Designing a minibinder for a PRD domain-containing protein

The binder covers a mostly helical surface of a PRD domain-containing protein from Bacilli, where acidic side chains lie among nonpolar ones. Every structure and binding outcome here is a computed prediction, not a measurement.

The target: MNEKVYIEAKECTMEIYEEFRNEQNFTVKQSVAATFEESIFPMKKDKVEYTSVFLNLALICLKHGFMPNYILNRIEKIKKQPLKNLSSAEISQYNEDLTEIDNLLSQGDFEIDKDDIYLLRVNMLLGE

The 64-residue starting binder: MSFAEEFERVVREYNPNMSEEDLEEGKRIIEEIGGRNARAWLELRKLLIKNGIDPRLVARKLAQ

Structure prediction before any mutation:
């Protein structure tokens, strides 16, 4: 049975983010935080889904020139324990996302956002 | 407590006047799509917004 958990979580994350941006006129930073809160809390430690949320929010942040410290630290952990047992289509998307993140991090055209206390609180609820 | 029961309890806390039709739709989504996953959450959040409920508040309660 094909499993599309990573890809569906990515699509859902982007749809939620865009609703905050376009329907509620949140800033990029506000939208990232709001999307993170909604997406992470219901999914209670499903590793594939929350990895998809983290990678995609990291991409949004990097493309807008910033990176919350908590998200960066989580990306480093994800890279040390990569997902396994994804479908071949999901592996392709997952690797593309990681590669794009690595490229953007190497370019260095972003500022670390050290004022990320809200995301730290969310991490505590996830059992970090 | 099942996710459907937990969802109903939390939603009634925030809007006790939510229609029976919308509440049953939420239970149907949970039963058909499965419990705590991103696809189900996307559909459930639409119902919450329709009923004037902030999905972030519900997500916080469900995470506990």
């Amino acid at each position: 049975m094909n499993e599309k958990v990573y890809i569906e979580a990515k699509e859902c994350t982007m749809e939620i983010y865009e609703e905050f941006r376009n329907e509620q006129n949140f800033t990029v930073k506000q939208s990232v935080a709001a999307t993170f809160e909604e997406s992470i809390f219901p999914m209670k430690k499903d590793k594939v889904e929350y990895t998809s949320v983290f990678l995609n929010l990291a991409l949004i942040c990097l493309k807008h020139g910033f990176m919350p410290n908590y998200i960066l630290n989580r990306i480093e952990k994800i890279k040390k324990q990569p997902l396994k047992n994804l479908s071949s289509a999901e592996i392709s998307q997952y690797n593309e996302d990681l590669t794009e993140i690595d490229n953007l991090l190497s370019q260095g055209d972003f500022e670390i956002d050290k004022d990320d206390i809200y995301l730290l609180r969310v991490n505590m609820l996830l059992g970090e | 407590m099942s996710f459907a029961e937990e969802f109903e309890r939390v939603v009634r806390e925030y809007n006790p006047n939510m229609s029976e039709e919308d509440l049953e739709e939420g239970k149907r989504i949970i039963e058909e799509i499965g419990g705590r996953n991103a696809r189900a959450w996307l559909e459930l959040r639409k119902l919450l917004i329709k009923n004037g409920i902030d999905p972030r508040l519900v997500a916080r309660k469900l995470a506990q």

Each variant edits the baseline, the best design so far, and is compared with it.

1. Do Arg39Glu and Trp41Tyr, both in binder helix 3, affect binding? They seem to: predicted binding weakens sharply, and no reliable pose emerges. In the baseline, Arg39 forms a salt bridge with target Glu8, while Trp41 hydrogen-bonds to target Glu38 and rests against Pro42. Glutamate probably turns attraction into repulsion, and tyrosine may not reproduce the indole's fit.

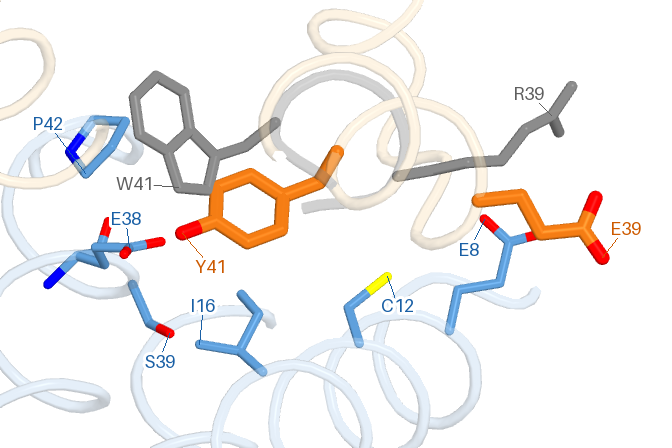
Arg39Glu and Trp41Tyr overlaid on the baseline pose near target Glu8, Glu38 and Pro42, with old side chains gray, new ones orange and target residues blue. Each close-up shows one of several predicted models, with close polar atoms joined by dashes; a bond that most other predictions lack is treated as absent in the text.

2. What would you expect from Ala38Pro and Leu42Arg in helix 3? Expect stronger binding, probably. Alanine touches target Ala9 and Cys12 and makes a backbone hydrogen bond to Glu49; proline lies against Val5, Glu8, Ala9 and Glu49, and its rigid ring plausibly suits the helix's start. Arg42 trades leucine's contact with target Ile16 for a salt bridge to Glu15. Both edits enter the baseline.

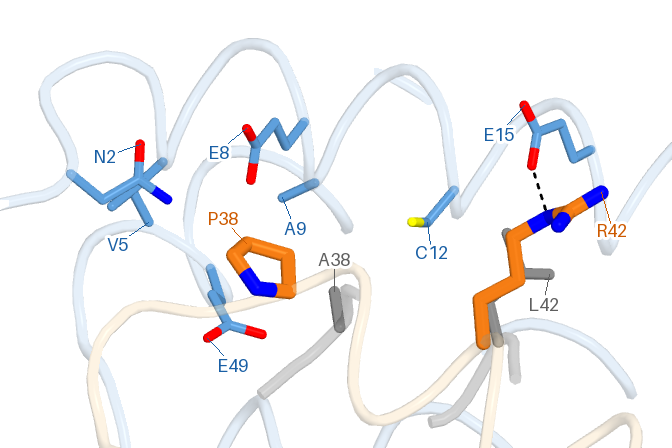
Ala38Pro and Leu42Arg with target Val5, Ala9, Glu15 and Glu49.

3. Are Arg42Ala and Ala63Pro beneficial, detrimental or neutral? Strongly detrimental, by prediction, leaving no trustworthy pose. Alanine cannot replace Arg42's salt bridge to target Glu15. Ala63, late in binder helix 4, touches target Ile40 and hydrogen-bonds through its backbone to Lys44, an arrangement proline could distort.

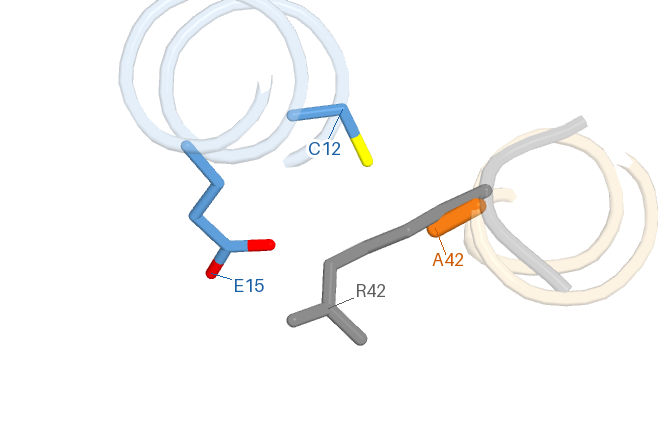
Arg42Ala overlaid on the baseline pose beside target Cys12 and Glu15.

4. Does pairing Pro38Gly with Leu62Met change binding? Apparently so: modelled binding weakens. Gly38 makes a backbone hydrogen bond to target Glu49 but gives up proline's packing. Met62, in helix 4, touches target Phe41 just as leucine does, so the missing ring is the likelier cause.

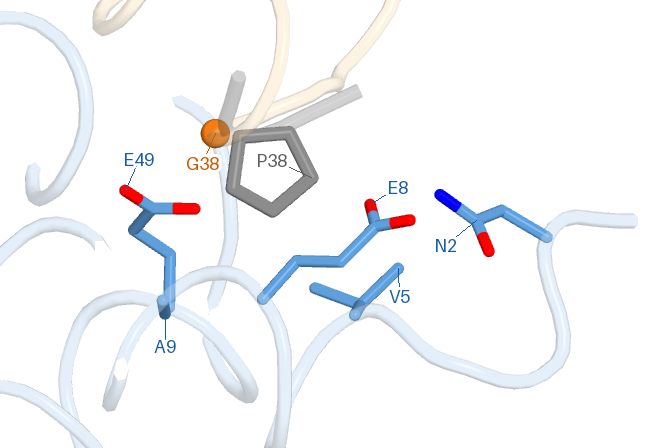
Pro38Gly with target Val5, Glu8, Ala9 and Glu49.

5. What should follow from Glu24Gln and Arg42Leu? Expect binding to improve. Leu42 surrenders the salt bridge but again spans target Cys12, Glu15 and Ile16, suggesting that nonpolar coverage matters more here than charge. Position 24, in helix 2, has no lasting target contact either way, though shedding a negative charge might help near an acidic surface. Both edits are kept.

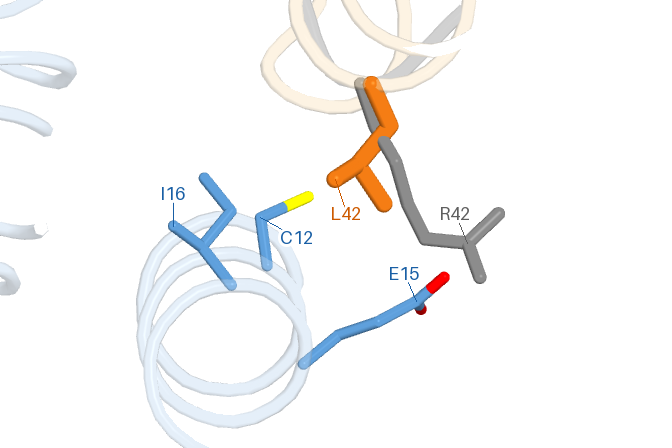
Arg42Leu with target Cys12, Glu15 and Ile16.

6. Which label fits Ile49Arg with Ala59Glu: beneficial, detrimental or neutral? Detrimental, with a large predicted loss. Ile49, in helix 3, only grazes target Glu19, whereas arginine forms a salt bridge with Glu38. In helix 4, however, Ala59 sits against that same target Glu38, and its replacement lies against Phe41 and Pro42 instead. A larger, acidic side chain probably fits poorly there.

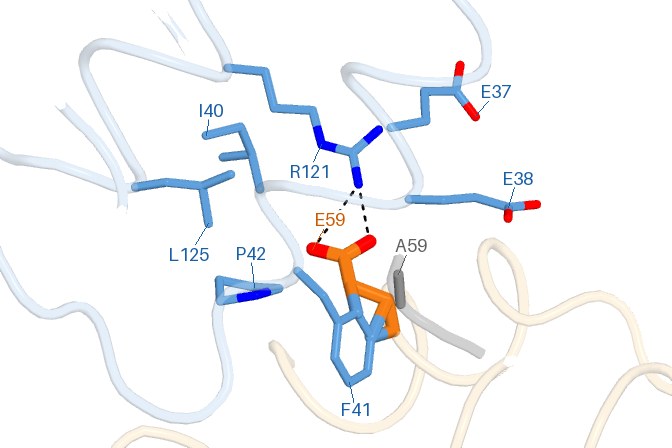
Ala59Glu with target Glu38, Phe41 and Pro42.

7. Do Arg39Val and Arg60Glu make a difference? They seem to: computed binding falls steeply. Val39 touches target Glu8 but loses arginine's salt bridge, which in this baseline is to Glu11. In helix 4, Glu60 turns a like-charge encounter with target Arg121 into a salt bridge, yet forfeits the one to Glu37. Removing two positive charges probably costs more than that repair returns.

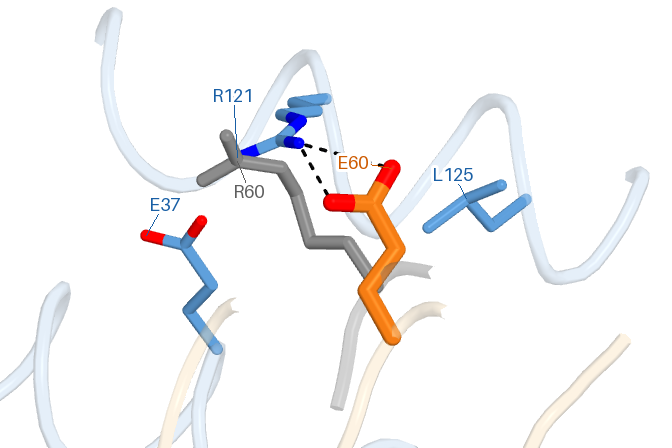
Arg60Glu with target Glu37, Arg121 and Leu125.

8. What would Ile30Glu and Leu42Ile do? Expect weaker binding, most likely. Ile30, in helix 2, rests on target Phe41, a nonpolar ring that glutamate only brushes. Ile42 keeps all of leucine's partners, so the contacts point toward position 30, although isoleucine's branching could also suit the helix less well.

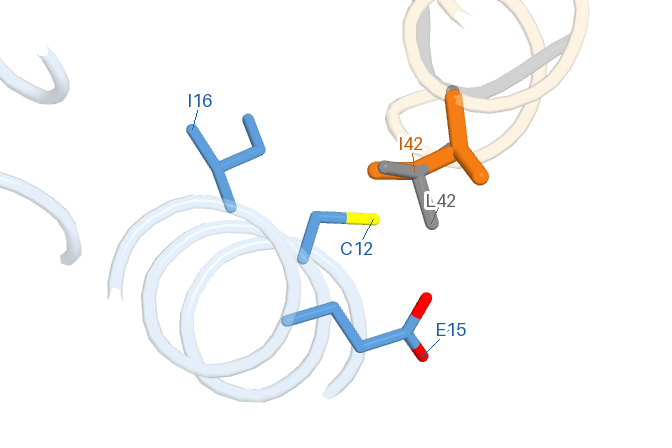
Leu42Ile with target Cys12, Glu15 and Ile16.

9. Would you call Leu42Gln with Leu62Ile beneficial, detrimental or neutral? Markedly detrimental, in the prediction. Polar Gln42 retains only target Cys12 among leucine's partners, and Ile62 has no stable hold on target Phe41. The pose shifts, and binder Ile30 and Ile33 also leave Phe41. Loosening two nonpolar patches at once may explain the loss.

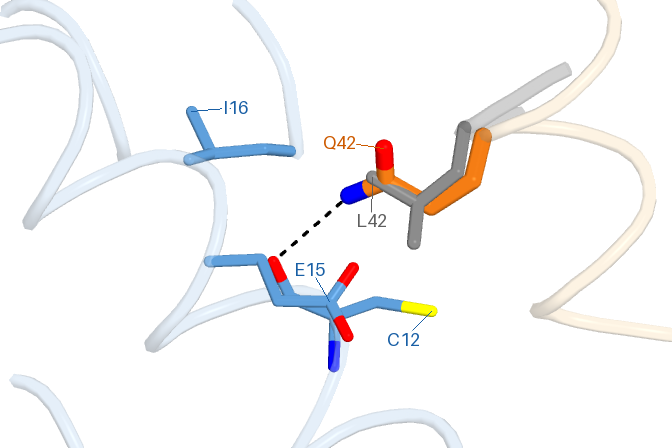
Leu42Gln with target Cys12, Glu15 and Ile16.

10. Is binding affected by Pro38Val and Arg56Leu? It appears so: predicted binding is much weaker. Val38 loses target Val5 but gains Cys12, Met43 and a backbone hydrogen bond to Glu49. Leu56, in helix 4, keeps target Ala34, Glu37 and Glu38 but misses Phe20. Contacts alone hardly explain the drop; proline's rigidity or arginine's reach and charge may matter.

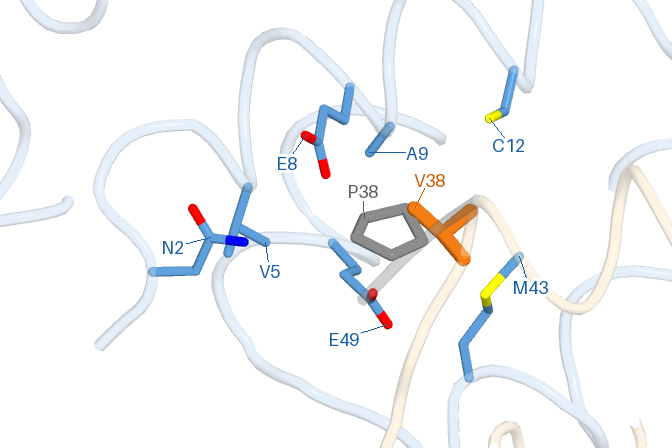
Pro38Val with target Val5, Cys12, Met43 and Glu49.

11. What do you anticipate from Leu42Glu and Arg45Leu? Expect far weaker binding, with no dependable pose. In the baseline, Arg45 of helix 3 lies against target Ile16 and forms salt bridges with Glu19 and Glu38, which leucine cannot do. Glu42 would meanwhile place a negative charge beside target Glu15. Both edits plausibly work against this acidic surface.

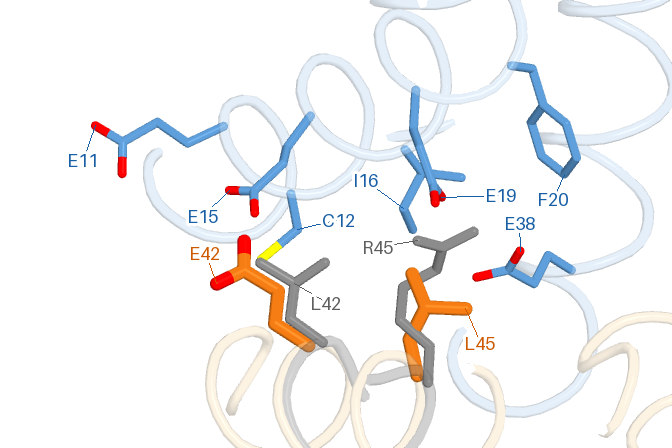
Leu42Glu and Arg45Leu overlaid on the baseline pose near target Glu15, Ile16, Glu19 and Glu38.

12. Are Ile30Asn and Ala59Asn helpful, harmful or neutral? Harmful, as modelled. Asn30 loses isoleucine's contact with target Phe41. Asn59 touches that ring and hydrogen-bonds to the backbone of target Glu38, but binder Trp41 loses its own hydrogen bond to Glu38. The extra bulk may disturb alanine's neighbours.

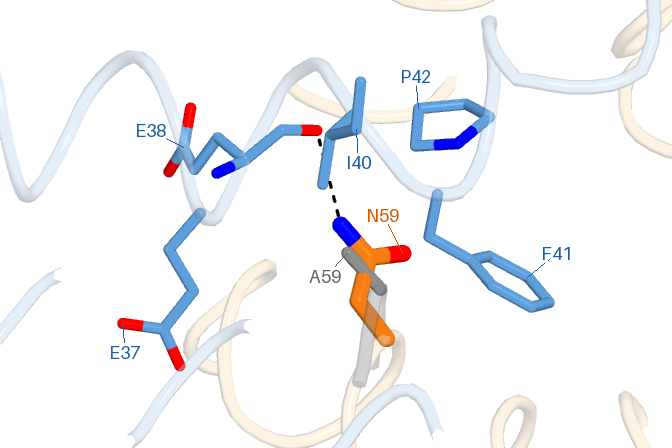
Ala59Asn with target Glu38 and Phe41.

13. Do Phe3Leu and Ala59Leu alter binding? They seem to: predicted binding declines. Phe3, in helix 1, rests against target Phe41, which leucine scarcely reaches. Leu59 adds target Phe41 and Pro42 to alanine's Glu38 contact, but binder Pro55 leaves Glu38 and Ala63 loses its hydrogen bond to target Lys44. Even nonpolar bulk may crowd this spot.

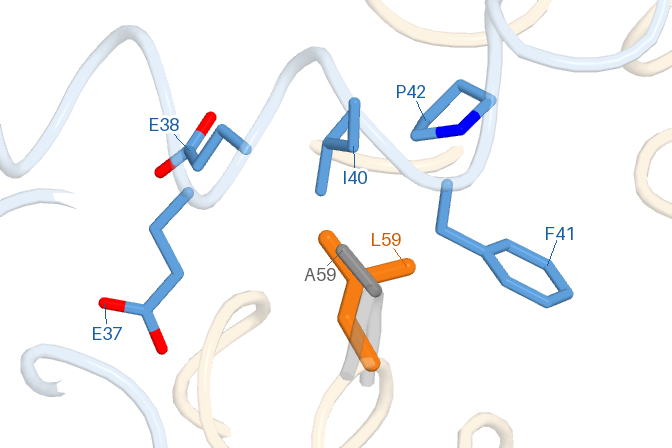
Ala59Leu with target Glu38, Phe41 and Pro42.

14. What would you expect of Ile29Leu and Asn37Gln? Expect tighter binding, probably. Asn37, in the loop before helix 3, only skims target Asn2 and Glu49; the longer glutamine touches Asn2 and hydrogen-bonds to it. That bond is a plausible cause, although Leu29, with no steady target contact before or after the edit, could help helix 2 fold. Both join the baseline.

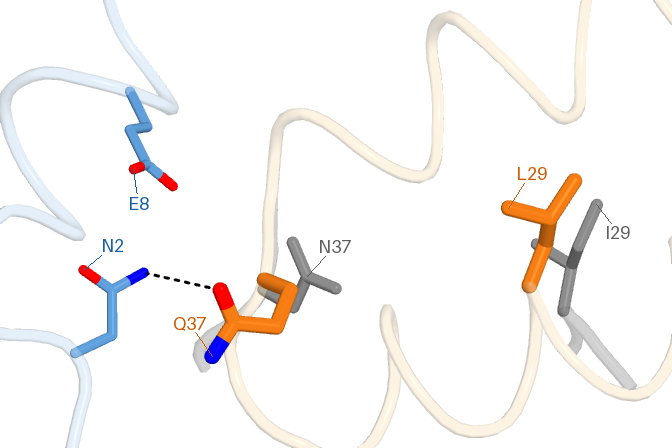
Ile29Leu and Asn37Gln with target Asn2 and Glu8.

15. How would you label Phe3Met with Pro38Gly: beneficial, detrimental or neutral? Severely detrimental, by prediction. Met3 keeps target Phe41 but loses Lys45, and Gly38 exchanges proline's packing for a faint touch on target Cys12. Binder Arg36 and Gln37 both lose their hydrogen bonds to target Asn2, suggesting that proline helps position the loop.

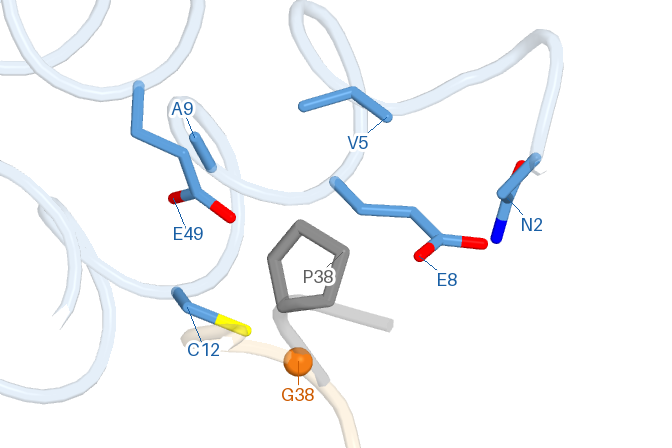
Pro38Gly with target Asn2, Val5, Cys12 and Glu49.

16. Do Arg39Tyr and Leu62Ala influence binding? It seems so: computed binding weakens greatly. Tyr39 keeps arginine's contacts with target Glu8 and Cys12, but offers only a hydrogen bond to Glu11 in place of salt bridges to Glu11 and Glu15. Ala62 still touches target Phe41, presumably covering less of it. Binder Gln37 also lets go of target Asn2.

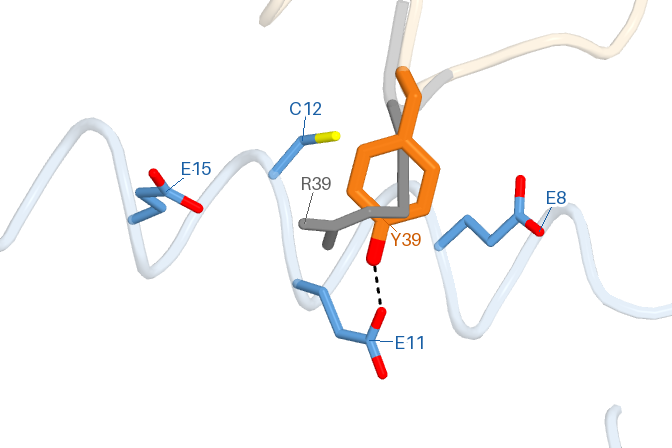
Arg39Tyr with target Glu8, Glu11, Cys12 and Glu15.

The best design is variant 14, which differs from the start by Glu24Gln, Ile29Leu, Asn37Gln and Ala38Pro. It is predicted to bind far better, with a confidently modelled interface: MSFAEEFERVVREYNPNMSEEDLQEGKRLIEEIGGRQPRAWLELRKLLIKNGIDPRLVARKLAQ

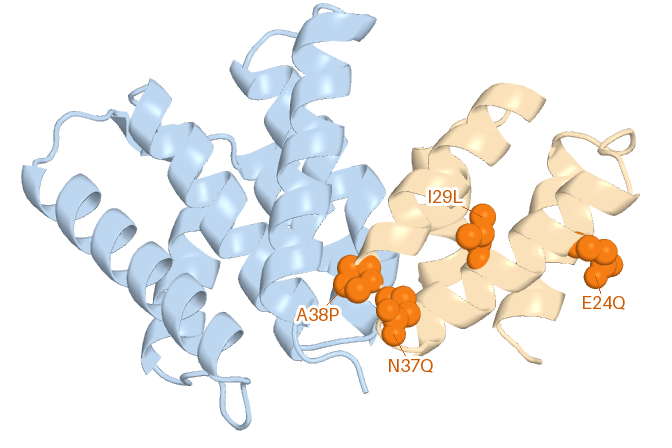
The final complex, with the target pale blue, the binder pale orange and side chains that differ from the start as orange spheres.

What does this target want? Because edits come in pairs, preferences at single positions remain inferences. The predictions favor a rigid proline at binder position 38 against target Val5 and Ala9, preceded by a glutamine that reaches target Asn2. They favor leucine at 42 across target Cys12 and Ile16, flanked by arginines at 39 and 45 that pair with the target's glutamates.

Around target Glu38, they favor keeping binder Trp41, the long Arg56 and a small alanine at 59. Target Phe41 is best met by nonpolar side chains, here binder Phe3, Ile33 and Leu62, with Ala63 alongside on target Ile40. The predictions argue against stripping interface arginines, adding glutamates near the target's own, enlarging position 59, making position 30 polar, or putting proline late in helix 4.